# Tuning a nanobody against a Tenacibaculum lipocalin-like protein

Target, a lipocalin-like domain-containing protein from Tenacibaculum (possibly a single domain of it): MKKLVLALFLGLLTFTVKAQEVETILTSGKWFIESIQEKGEEPELASNKTDEWLVFSKDGKVEENHFGDSKTFSWTYDKSKKMIKLSGDETIFHRVIEISESKLIIELVEDLENSDDNLMITYIK

Starting nanobody (VHH): EVQLLESGGGEVQPGGSLRLSCAASGFIFSGYWMSWYRQAPGKQREWVSVIGMEGRAKYAESVKGRFTISRDNAKNTLYLQMSSLRAEDTAVYYCAKMGFSMGKIEPDYWGQGTLVTVKP

This is the structural model for those sequences.
Amino acid sequence: MKKLVLALFLGLLTFTVKAQEVETILTSGKWFIESIQEKGEEPELASNKTDEWLVFSKDGKVEENHFGDSKTFSWTYDKSKKMIKLSGDETIFHRVIEISESKLIIELVEDLENSDDNLMITYIK
Amino acid sequence: EVQLLESGGGEVQPGGSLRLSCAASGFIFSGYWMSWYRQAPGKQREWVSVIGMEGRAKYAESVKGRFTISRDNAKNTLYLQMSSLRAEDTAVYYCAKMGFSMGKIEPDYWGQGTLVTVKP
């Protein structure tokens, strides 16, 4: 009885903390592009990191800037699939490969049924 | 304003060589992937080659080993060295700036093109 209740409580707490941490980290500041990597290749470093960035907002908007050209999309996060859904003129999926206070690695998912061979993008804060 | 201006097209015999240039302005050239496309009469525009910010190049299978893409970031210029030209290489060649939006890399600005004619 006690051990089962404790395991369920710890499971629920761990699940809640991980979901909150991802969205909290995503919305915690400006993400600058560091590199783009094709599968099986070396990463290509961005030559001017300060002019290419993303800002996720808690209101469900994300702003993307490339050298002064800004666009705004809607975003949601699916914690069970670790996917960011971006919505605008089209819908795009980014699988979160790694996220920390200073680094975000995503994979562009062209097809929800086929996730290999896509670009990986590294952002830094 | 982004501008891309191709030059170096012309007529050439089979087996000949040409060097295309694309002068770029209105953006930070070194910060973007750049590409060449071509459009033969009656055909859709097709990808020829792409070059990354650090100079890593990729080619369509039909031109691999015969064409070399390069860039000079100090001169804001993209090049295509074409060798062993064939009749099927006859096309208008376009310089393209590769945009980046939400992880997709695709052309966002085009030049007006330069005509390459390989005589039969």

The target site combined hydrophobic strand residues with acidic loops. The nanobody's CDR1 lay against target Phe67, its CDR2 faced target Glu38, Glu41 and Glu44, and its CDR3 covered the strands.

Numbering is sequential along each chain, and all mutations were in the binder. All structures and binding effects here were predicted by computation, and none was measured. Each mutant was compared with the baseline, the best design up to that point.

## Mutant 1

Phenylalanine in place of Ser101 in CDR3 was computed to be favorable. Serine had hydrogen-bonded to target Glu64, whereas the ring lay across target Glu64, His66, Asp69, Lys71 and Phe73. Broader packing probably outweighed the lost bond. This mutant became the baseline.

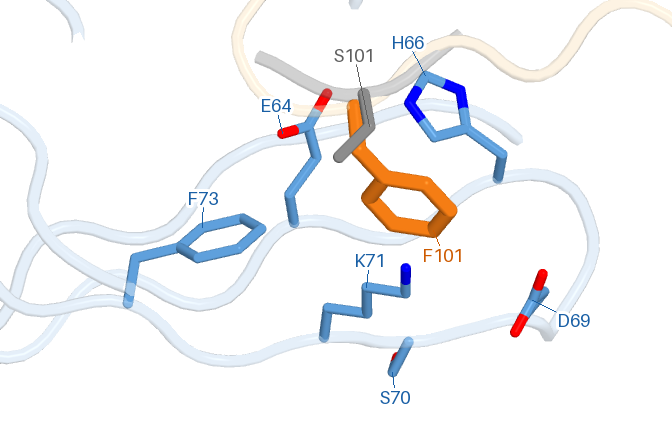
Phenylalanine (new side chain, orange) in place of Ser101 (old, gray), with target residues including Glu64, His66 and Phe73 in blue. In every panel, a dashed line is a polar contact in that particular model; some don't hold up in repeat predictions, and the text doesn't count them.

## Mutant 2

Phenylalanine in place of Met102 and alanine in place of Gly103, both in CDR3, were computed to be unfavorable. The ring reached further, to target Leu54, Phe56 and Ile106, and alanine met target Phe73. However, binder Phe100 left target Ile33 and Ile36, suggesting that added bulk displaced a neighbor.

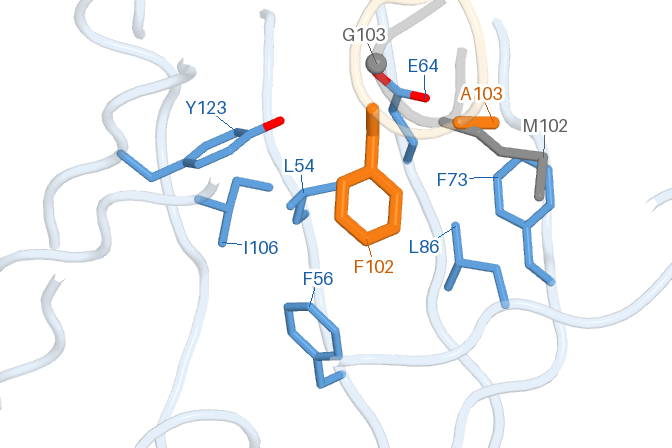
Phenylalanine in place of Met102 and alanine in place of Gly103, with target Phe56, Phe73 and Leu86.

## Mutant 3

This mutant put asparagine in place of Ile28, phenylalanine in place of Met53, lysine in place of Arg56 and serine in place of Phe101, and was computed to be unfavorable. Binder Phe53 added packing, but lysine lacked arginine's salt bridges to target Glu41 and Glu44, and serine surrendered the ring's contacts. Either loss could have mattered.

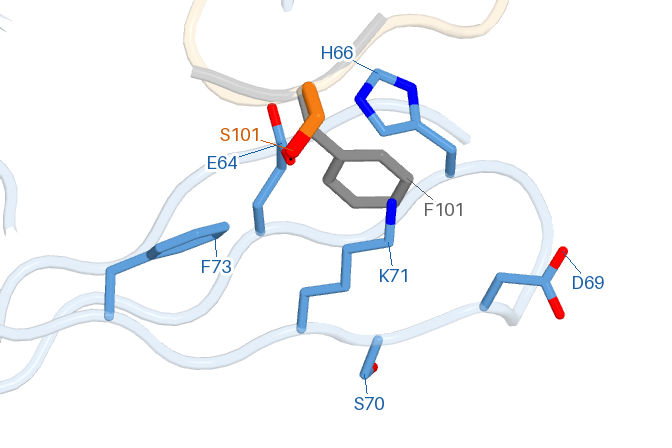
Serine in place of Phe101, with target Glu64, His66 and Phe73.

## Mutant 4

Threonine in place of Ile28, arginine in place of Lys58, phenylalanine in place of Met98 and serine in place of Phe101 were together computed to be unfavorable. Threonine still touched target Phe67, arginine preserved the salt bridge to target Glu38, and binder position 98 still had no lasting partner. The clearest loss was at binder Ser101, which only grazed the patch its predecessor had covered.

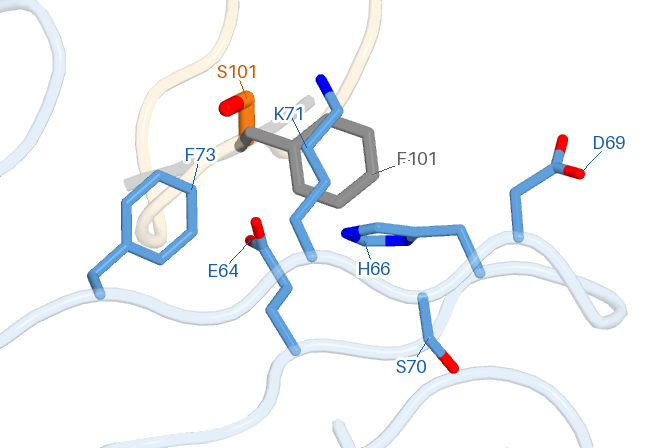
Serine in place of Phe101, beside target His66, Lys71 and Phe73.

## Mutant 5

On its own, threonine in place of Ile28 in CDR1 was computed to be unfavorable. Packing against target Phe67 gave way to a hydrogen bond with target Asp51. Polar groups must shed water to pair, so this may have been a poor exchange.

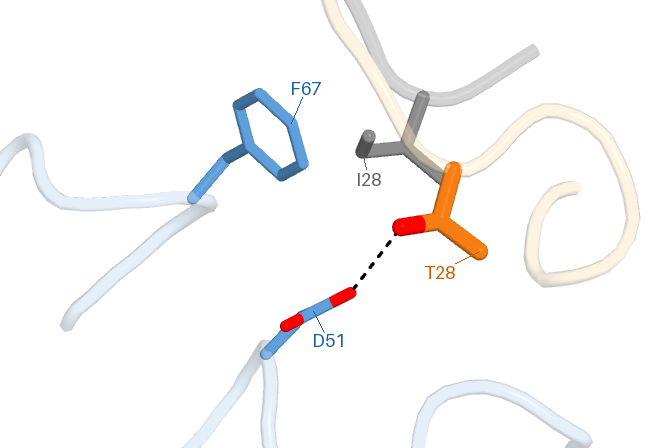
Threonine in place of Ile28, with target Asp51 and Phe67.

## Mutant 6

Leucine in place of Met102 was computed to be unfavorable. It kept methionine's contacts with target Phe73, Leu86 and Ile92, but binder Phe101 lost its packing against target Glu64, His66 and Asp69. The branched side chain may have fitted only at its neighbor's expense.

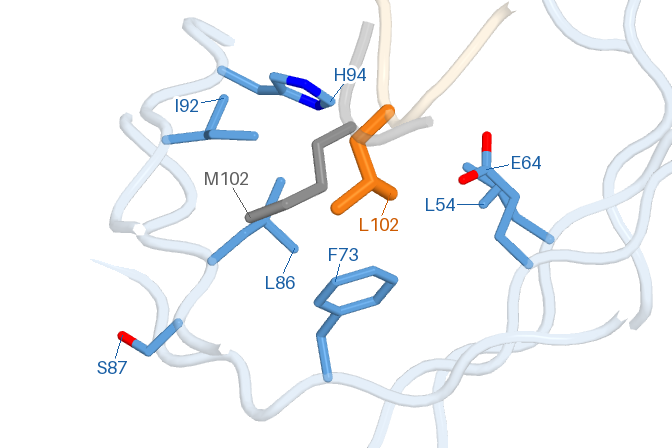
Leucine in place of Met102, with target Phe73, Leu86 and Ile92.

## Mutant 7

With tyrosine in place of Gly31 and histidine in place of Met53, the effect was computed to be unfavorable. Tyrosine settled against target Phe67 as binder Ile28 left it, and histidine hydrogen-bonded to the backbone of target Leu45. Binder Trp33 lost its packing against target Glu38 and its bond to target Glu44, so new contacts apparently cost established ones.

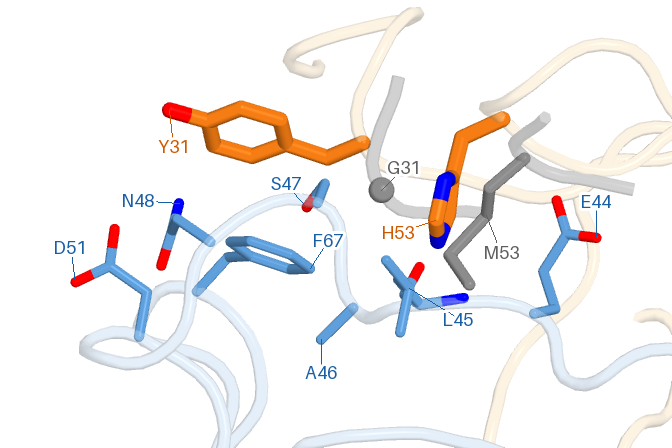
Histidine in place of Met53 and tyrosine in place of Gly31, with target Leu45, Ser47 and Phe67.

## Mutant 8

Methionine in place of Ile28, valine in place of Tyr32, glutamine in place of Glu54 and lysine in place of Gly103 were computed to be strongly unfavorable. No reliable binding pose emerged, leaving the cause uncertain. The glycine had sat near target Leu108, Leu119 and Ile121, plausibly poor surroundings for a long, charged side chain.

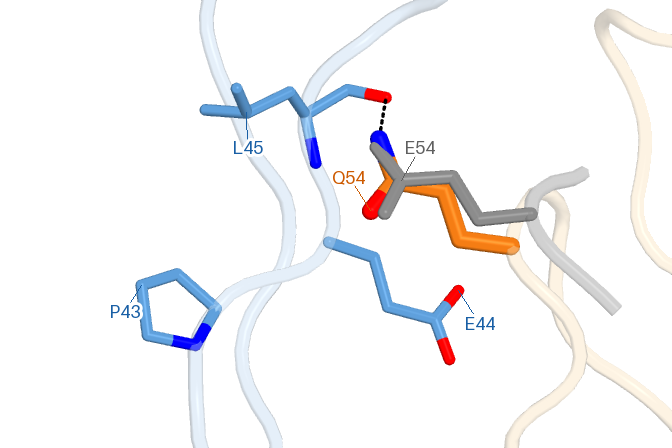
Glutamine in place of Glu54, with target Pro43, Glu44 and Leu45.

## Mutant 9

The combination of tyrosine in place of Ile28, asparagine in place of Met53, glycine in place of Phe100 and tyrosine in place of Lys104 was computed to be highly unfavorable. The nanobody could not be placed with confidence. Possible causes included removing the ring that covered target Ile33, Ile36 and Ile121, and the charge that paired with target Glu90.

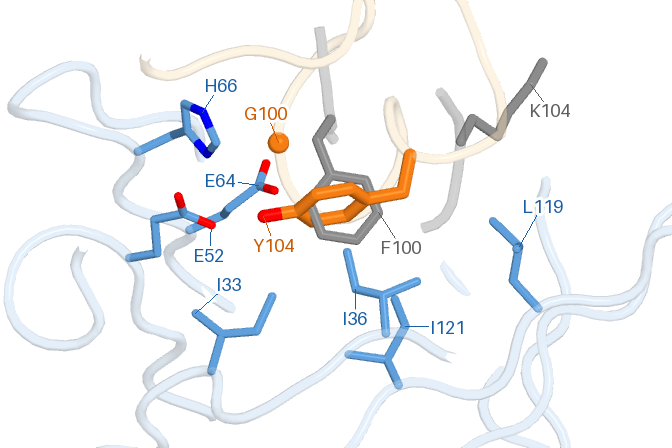
Tyrosine in place of Lys104 and glycine in place of Phe100, with target Ile33, Ile36 and Ile121.

## Mutant 10

Asparagine in place of Tyr32, lysine in place of Glu54, valine in place of Phe100 and leucine in place of Phe101 were computed to be very unfavorable. The complex was too uncertain to interpret, although stripping aromatic rings from both CDR1 and CDR3 may have left too little packing surface.

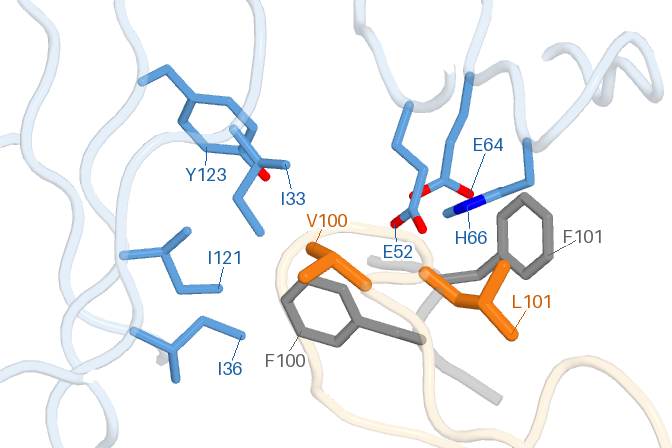
Valine in place of Phe100 and leucine in place of Phe101, with target Ile36, Glu64 and His66.

## Mutant 11

In CDR2, histidine in place of Arg56 was computed to be strongly unfavorable. Arginine had formed salt bridges with target Glu41 and Glu44. Histidine, shorter and mostly neutral, hydrogen-bonded to the latter but replaced neither bridge, suggesting that this acidic loop needed a positive charge with reach.

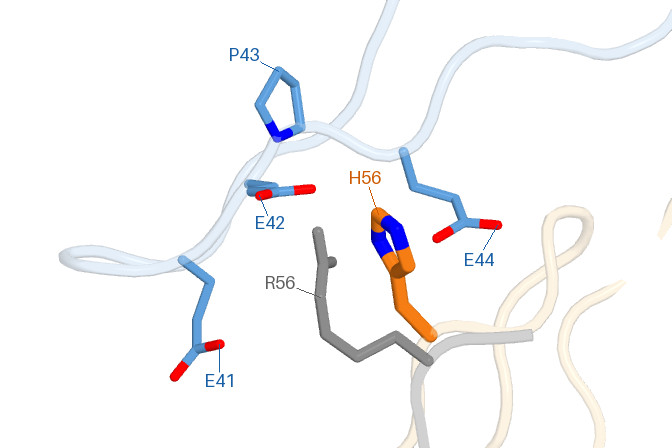
Histidine in place of Arg56, with target Glu41, Glu42 and Glu44.

## Mutant 12

Pairing phenylalanine in place of Tyr32 with threonine in place of Met102 was computed to be unfavorable by a wide margin. No dependable pose was found. Short, polar threonine perhaps failed to fill the space among target Phe73, Leu86 and Ile92, though losing the tyrosine hydroxyl could also have contributed.

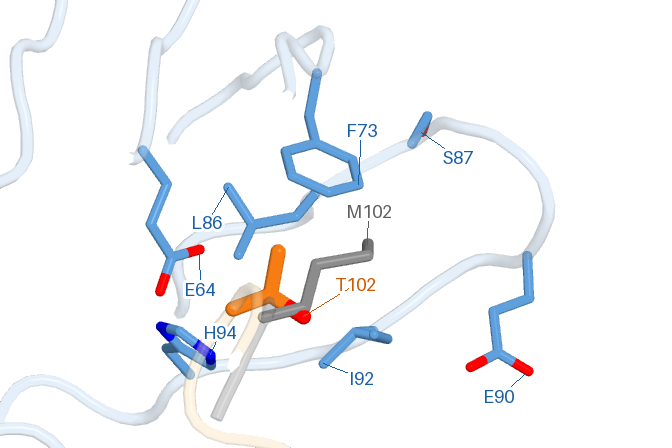
Threonine in place of Met102, with target Phe73, Leu86 and Ile92.

## Mutant 13

Phenylalanine in place of Gly52 and leucine in place of Ile105 were computed to be unfavorable. The ring rested on target Glu44, but binder Trp33 and Glu54 lost their hydrogen bonds to that loop, possibly through crowding. In CDR3, leucine gave up isoleucine's contact with target Leu119.

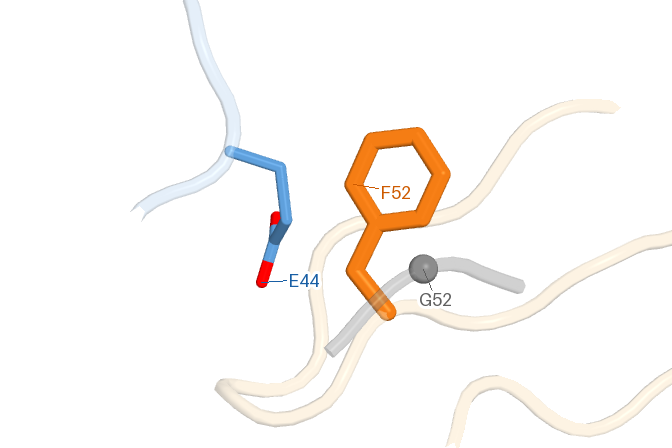
Phenylalanine in place of Gly52, with target Glu44.

## Mutant 14

Phenylalanine in place of Met53 was computed to be roughly neutral. The backbone bond to target Glu44 survived, and the ring added packing against target Ile36, Glu44 and Ala46. The contacts did not explain the lack of gain, and the baseline stayed unchanged.

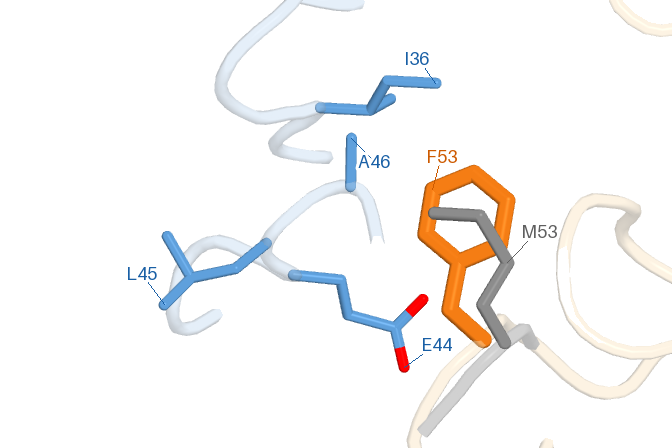
Phenylalanine in place of Met53, with target Ile36, Glu44 and Ala46.

## Mutant 15

With asparagine in place of Ile28 and serine in place of Phe101, the change was computed to be unfavorable. Asparagine left target Phe67 to hydrogen-bond with target Ser47, while serine bonded to target Glu64. Both traded nonpolar packing for polar contacts, which together seemed insufficient compensation.

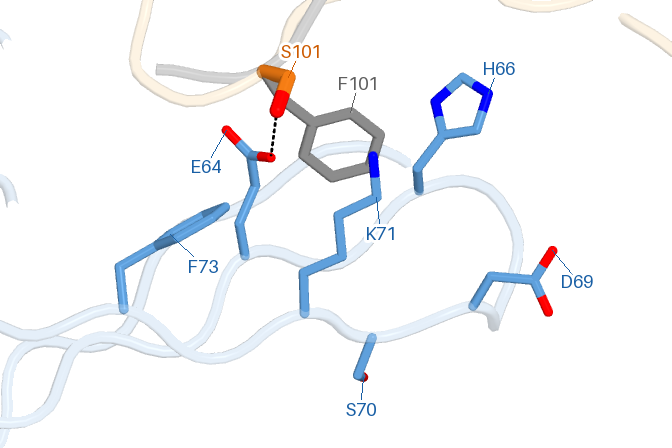
Serine in place of Phe101, near target Glu64, Asp69 and Phe73.

## Mutant 16

Asparagine in place of Gly52, phenylalanine in place of Met53, serine in place of Glu54 and alanine in place of Gly103 were computed to be favorable. Asparagine hydrogen-bonded to target Glu44, phenylalanine met target Ile36, and alanine touched target Ile121. Serine removed a negative charge beside the acidic loop, possibly easing repulsion. No single mutation could be credited, and all four entered the baseline.

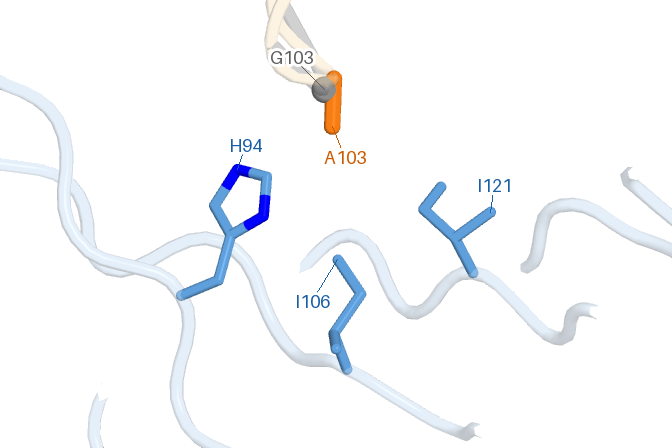
Alanine in place of Gly103, with target His94, Ile106 and Ile121.

## Mutant 17

Together, threonine in place of Ile28 and serine in place of Gly99 were computed to be favorable, and both were carried forward. Unlike in mutant 5, threonine stayed against target Phe67. Binder Asn52 gained a hydrogen bond to target Glu38, and binder Arg56 recovered a salt bridge to target Glu44 that mutant 16 had lost. Serine had no persistent target contact, so any contribution was probably indirect, perhaps through CDR3 shape.

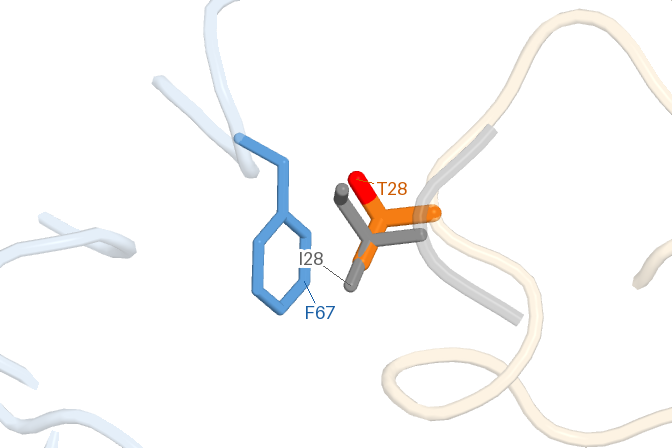
Threonine in place of Ile28, with target Phe67.

## Mutant 18

Alanine in place of Arg56 and leucine in place of Phe101 were computed to be strongly unfavorable. Salt bridges to target Glu38, Glu41 and Glu44 vanished, leucine packed only against target His66, and the nanobody shifted. The pair probably weakened two separate anchors at once.

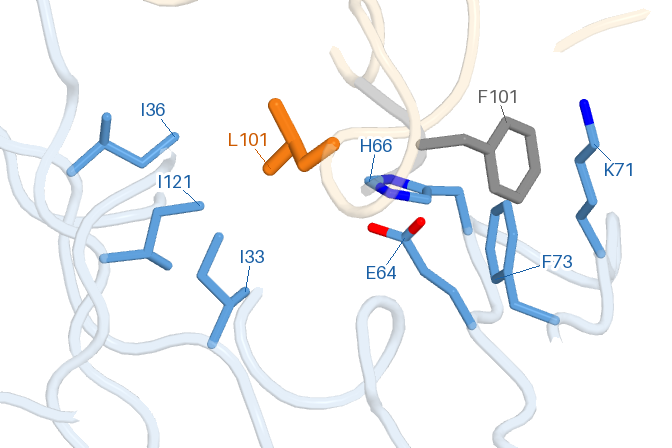
Leucine in place of Phe101, with target Glu64, His66 and Phe73.

## What the predictions favored

Mutant 17 was the best design, computed to be far more favorable than the start. It carried Thr28, Asn52, Phe53, Ser54, Ser99, Phe101 and Ala103.

Final nanobody: EVQLLESGGGEVQPGGSLRLSCAASGFTFSGYWMSWYRQAPGKQREWVSVINFSGRAKYAESVKGRFTISRDNAKNTLYLQMSSLRAEDTAVYYCAKMSFFMAKIEPDYWGQGTLVTVKP

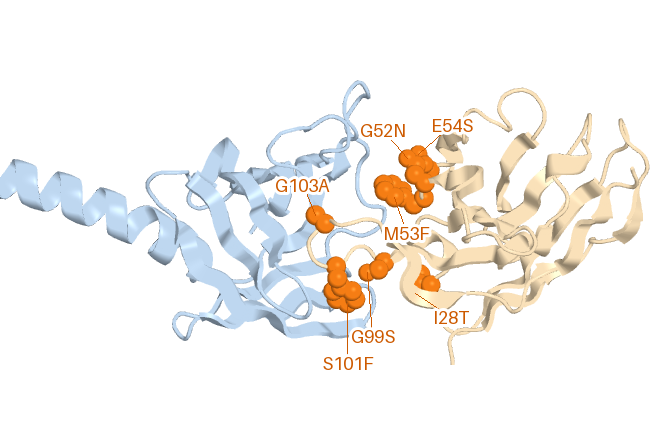
The final complex, with the target pale blue, the binder pale orange and side chains that differ from the start as orange spheres.

Against the target's strands, the predictions favored a hydrophobic CDR3: aromatic rings at binder positions 100 and 101, and flexible methionine at 102. Single mutations supported the latter two choices, while Phe100 was changed only in combinations.

Against the acidic loop, they favored arginine at binder position 56, accompanied by small, uncharged polar residues at 52 and 54, although those were adopted as part of a group. At binder position 28, isoleucine or threonine served, depending on context, and each baseline kept that residue against target Phe67.

The changes to avoid, by these predictions, were removing binder Arg56, shrinking the CDR3 rings, putting branched or bulky residues at 102, and adding large side chains whose new contacts cost their neighbors existing ones.